Side-chain swaps in a minibinder against BetI

The target is the HTH-type transcriptional regulator BetI from Nocardiaceae.

Target sequence: MQSRLPADVRRAQLVQSAIDVAERVGIESLTVRALSEYADVTKGIVQYHFETKQDLVIAMGEHLIVDVTEILHAALDSAVGTHELPGVRGLRELVHSGLSAVWLLIEKSHGRQLLAYEIKTYLLRHRALGSATAAEIASGQYRIRDSEAQLFFENCSDHTGTRWLEPVESIARFGMATLDGLVLRWLVDGDDLEVLAQIDDLSGLIAAKAEDR

Starting binder sequence: SPYEVFRKLFKGAEKSDDPKVREYGQKNAEKNEKLLKEYEEKLEAYEKDKSEENRAADRKAFRKARKEVIEFQYFVFRNVPNGQKLLDELAAQ

All structures and binding effects described here are computed predictions, not measurements.

Round 1 makes the swap E71D in helix 3 of the starting binder, our first parent, and predicted binding is essentially unchanged. E71 only grazes the target's E62 and V66, while the shorter D71 keeps a negative charge near E62. Elsewhere, binder R66 loses a hydrogen bond to target S147, but other contacts appear, including binder Q73 against target I144. With no clear net gain, the parent stays.

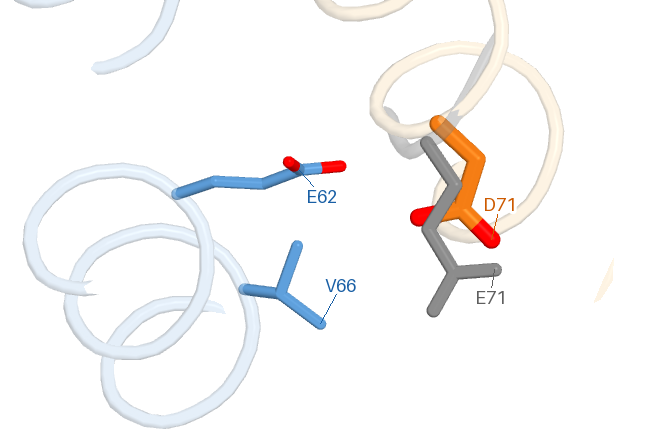
E71D beside target E62 and V66, with the old side chain in gray, the new one in orange and target residues in blue. The close-ups each come from a single predicted structure, whose polar contacts are dashed; only those that persist from model to model count as bonds in the text.

Round 2 tries F62L, also in helix 3, and the modelled interaction gets weaker. F62 rests against the target's H73, whereas the leucine variant cannot be placed reliably on the target. A flat aromatic ring probably covers the histidine better than a smaller, branched side chain can.

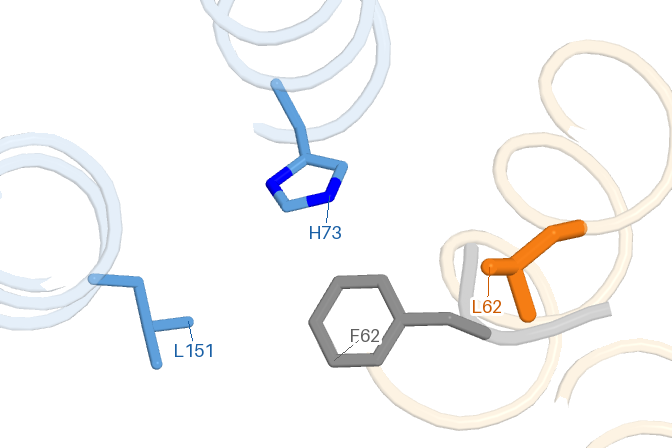
F62L laid onto the parent's pose, with target H73 and L151.

In round 3, R78Q is predicted to diminish binding. Far along helix 3, R78 lies against target I58 and forms a salt bridge with E62, although it also sits near the target's positive R11. The variant's placement is uncertain. Neutral glutamine would remove both the repulsion and the salt bridge, so the result suggests that the bridge matters more.

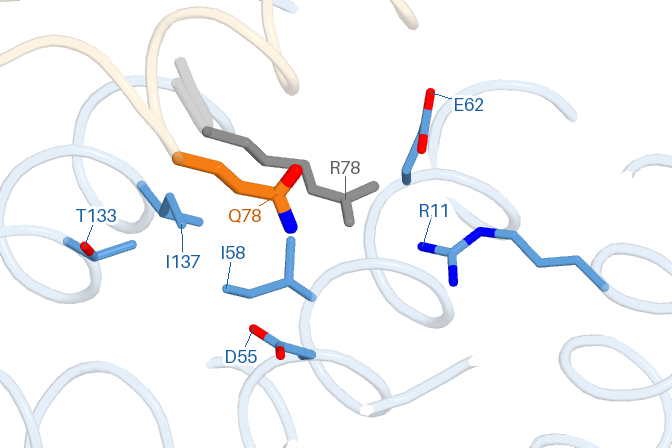
R78Q among target residues including R11, I58 and E62.

Round 4 brings F77N at the neighboring position, a swap disfavored by the calculation. The parent's ring lies over target E136 and G140, and no dependable binding geometry emerges with asparagine. Glycine has no side chain and leaves open space on a helix surface, which a small polar residue probably fills poorly.

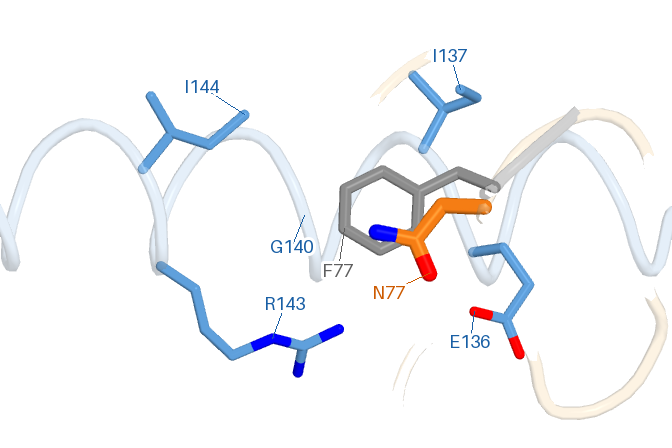
F77N superimposed on the parent's pose, near target E136, G140 and I144.

With R59Y in round 5, the modelled interface deteriorates. R59, in the earlier part of helix 3, leans on target D77 and pairs with its negative charge. Tyrosine offers bulk but cannot form that salt bridge, a plausible reason why the variant finds no well-defined position on the target.

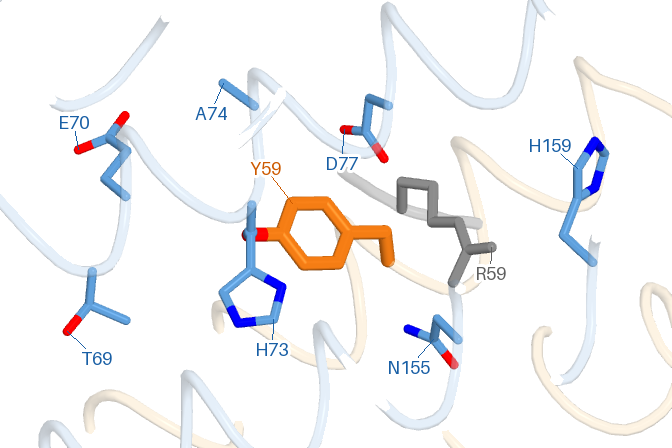
R59Y with nearby target residues, including H73, A74 and D77.

Round 6 introduces R55P, a helical turn earlier, and expected affinity stays about level. R55 forms a salt bridge with target D77, while P55 makes no lasting contact and the binder sits differently. That bridge may be dispensable, but proline can distort a helix and the changed pose complicates the comparison. The parent is retained.

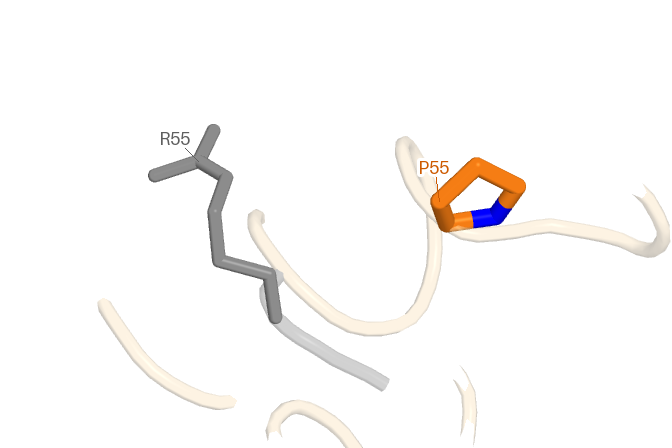
R55P, with the old binder laid onto the new pose and no target residue close enough to show.

Round 7 tests I70V, which is expected to reduce affinity. From the middle of helix 3, I70 nestles among target V66, T69 and I144. Valine is just one carbon smaller, yet the variant has no trustworthy bound arrangement. This largely nonpolar patch seems to need the reach of isoleucine.

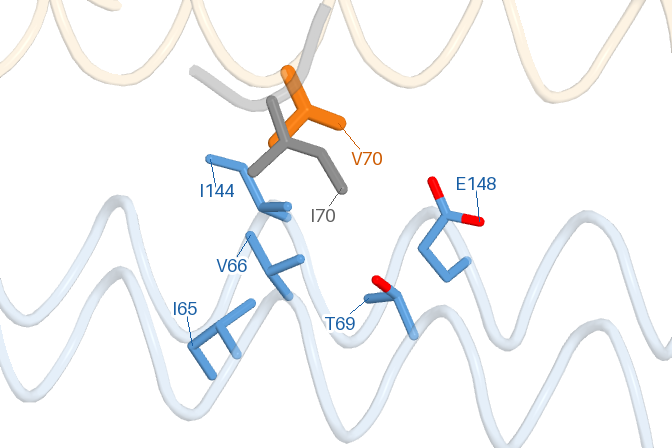
I70V facing target I65, V66, T69 and I144.

The swap in round 8 is R66T, and the calculation disfavors it. R66 extends from helix 3 to make a hydrogen bond with target S147 and a salt bridge with E148. The variant's contacts are uncertain, but threonine is short, uncharged and less suited to a helix, and any of these could contribute.

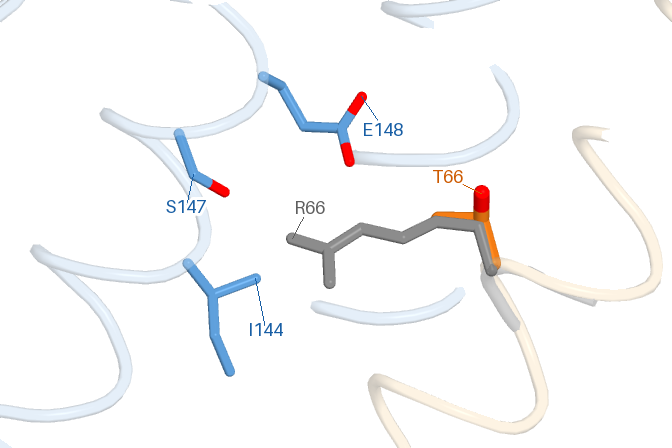
R66T overlaid on the parent's pose, beside target I144, S147 and E148.

Round 9 returns to position 77 with F77R, and the modelled interaction weakens. The phenyl ring's contact with target E136 and G140 gives way to an unresolved pose. Arginine could in principle pair with E136, but length and charge appear to be poor substitutes for an aromatic face here.

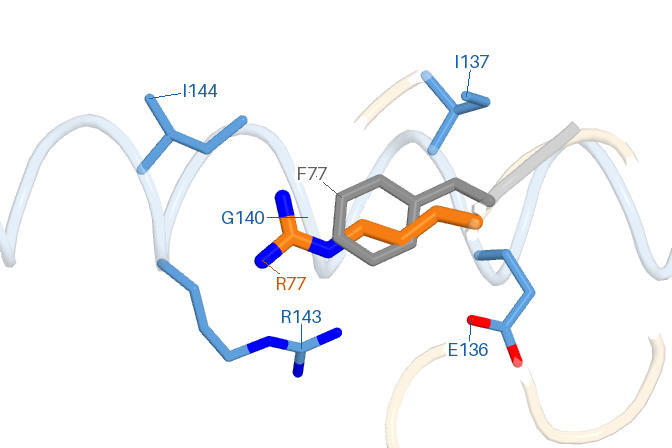
F77R placed on the parent's pose, with target E136, G140 and R143.

Round 10 tries F77W at the same site and is predicted to boost binding greatly. Tryptophan keeps the contacts with target E136 and G140 and also reaches I137 and I144. Its broader ring system probably fills the space over the glycine and covers the flanking isoleucines, which fits the results with asparagine and arginine. Elsewhere, binder E52 meets target G81 and the backbone of binder Q84 hydrogen-bonds to target E136, although binder R66 and Y74 give up some contacts. This variant becomes the parent.

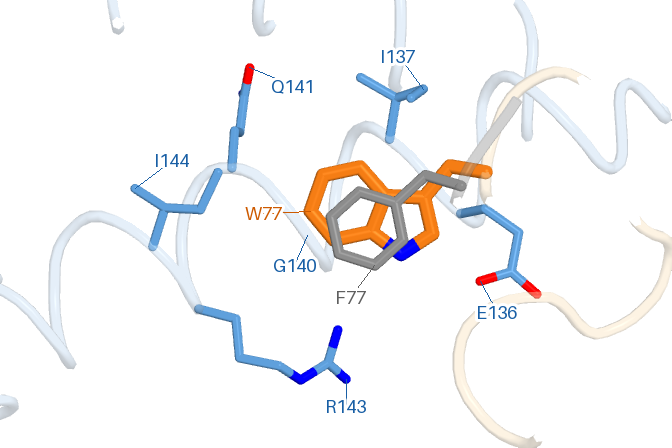
F77W among target residues including E136, I137, G140 and I144.

Round 11 applies E71K to the new parent, with no appreciable change in predicted binding. Glutamate and lysine alike merely brush target E62, so reversing the charge creates no steady salt bridge there. Other pairings shuffle, with binder R63 moving from target D77 to E70. Together with round 1, this suggests a tolerant position at the rim. The swap is not kept.

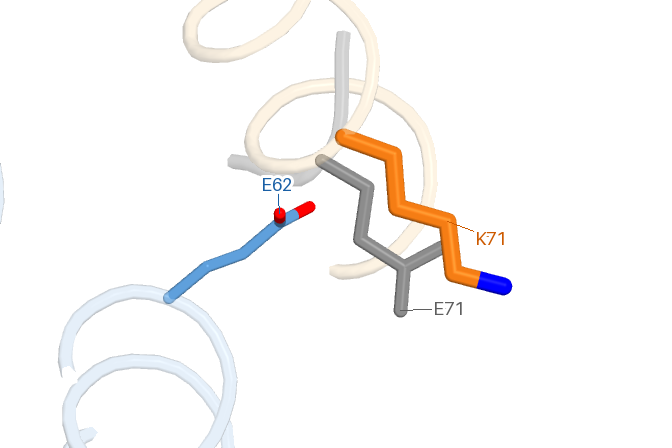
E71K next to target E62.

In round 12, R66A makes the modelled interface deteriorate sharply. Alanine removes the salt bridge to target E148, and the binder can no longer be positioned with confidence. Because alanine suits helices well, the loss of a long, positive side chain is the likelier explanation for both this result and the one with threonine.

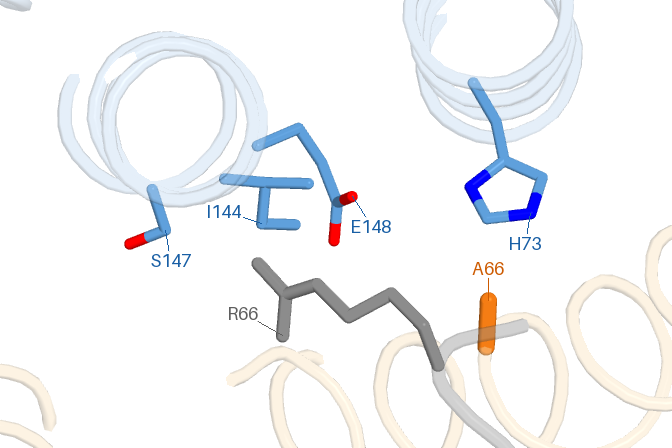
R66A with target H73, I144, S147 and E148.

Round 13 makes the helix 3 swap Y74L, which is expected to reduce affinity substantially. Y74 lies against target I58, E62 and I137, whereas leucine touches E62 and I144. Its binder neighbors also change, with W77 losing target I137 and R78 losing target I58. The tyrosine may therefore both fill its own site and help seat this end of the helix.

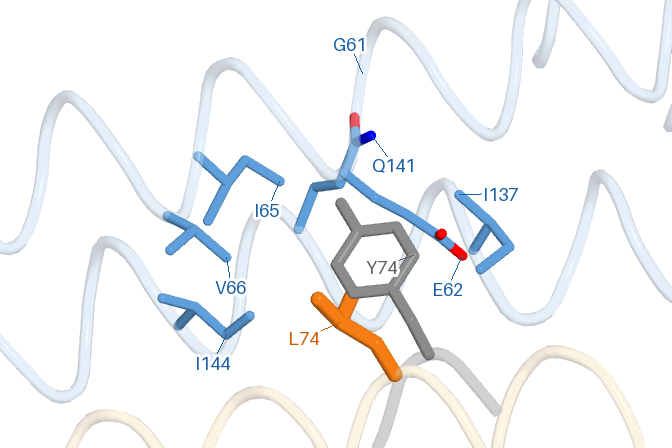
Y74L surrounded by target residues including E62, I65, I137 and I144.

Round 14 tests R63Q in helix 3, and the modelled interaction gets stronger. R63 touches target H73 and A74 and forms a salt bridge with D77. Glutamine keeps the H73 contact and hydrogen-bonds to the backbone of target E70. Meanwhile, binder R55 pairs with target D77, binder R59 meets target H73, and P2 in the binder's helix 1 reaches target L151. Removing one arginine from a crowded positive stretch may let the others settle better. The swap joins F77W in the parent.

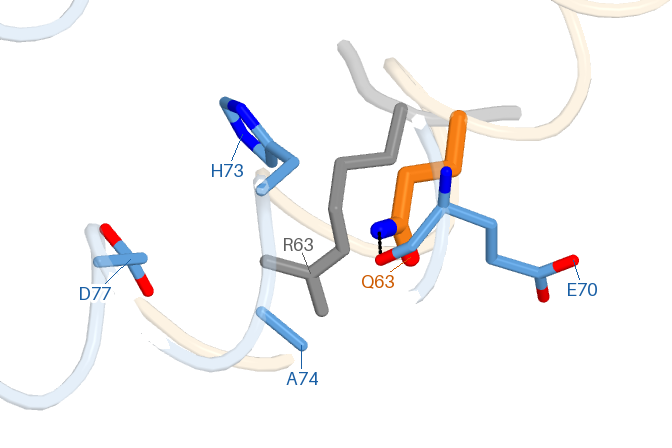
R63Q alongside target E70, H73, A74 and D77.

Round 15 introduces E52K, early in helix 3, and is predicted to diminish binding severely. Neither E52 in this parent nor K52 holds a steady contact with the target, yet the binder adopts a different pose. The contacts do not explain the result, and the swap is dropped.

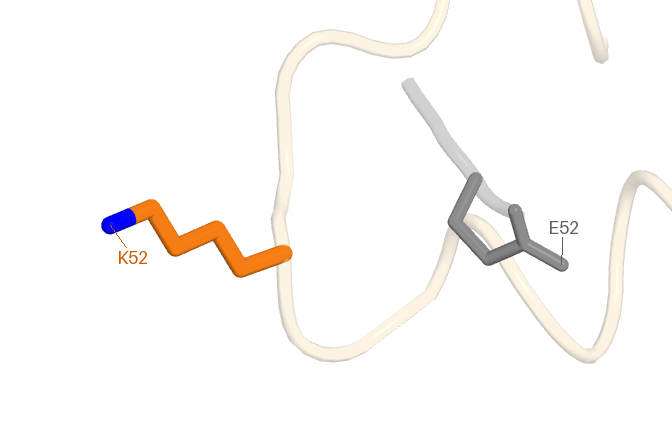
E52K, with the old binder superimposed on the new pose and no target residue near enough to draw.

The best design overall carries F77W and R63Q, and the calculation favors it over the start by a wide margin.

Final binder sequence: SPYEVFRKLFKGAEKSDDPKVREYGQKNAEKNEKLLKEYEEKLEAYEKDKSEENRAADRKAFQKARKEVIEFQYFVWRNVPNGQKLLDELAAQ

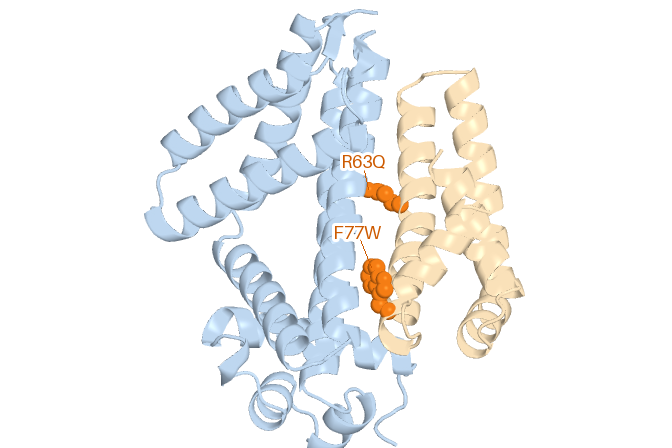
The final complex, with the target in pale blue, the binder in pale orange and the side chains from F77W and R63Q as orange spheres.

Against this target, the predictions favor a binder helix that presents large nonpolar and aromatic side chains. They prefer tryptophan at 77, over target G140 and against I137 and I144, along with tyrosine at 74, isoleucine at 70 against target V66 and I144, and phenylalanine at 62 against target H73. Around these, they favor binder arginines that reach the target's acids: R59 to D77, R66 to E148 and R78 to E62. At binder position 63, however, neutral glutamine is preferred to another arginine.

The swaps to avoid, by these calculations, are those that shrink the packing residues, put a small polar or a charged side chain at 77, or remove the arginines at 59, 66 and 78. Binder position 71 tolerates either charge, and 55 accepts proline, though with a changed pose. The predictions also favor keeping glutamate over lysine at binder position 52, so a residue with no steady contact is not necessarily free to change.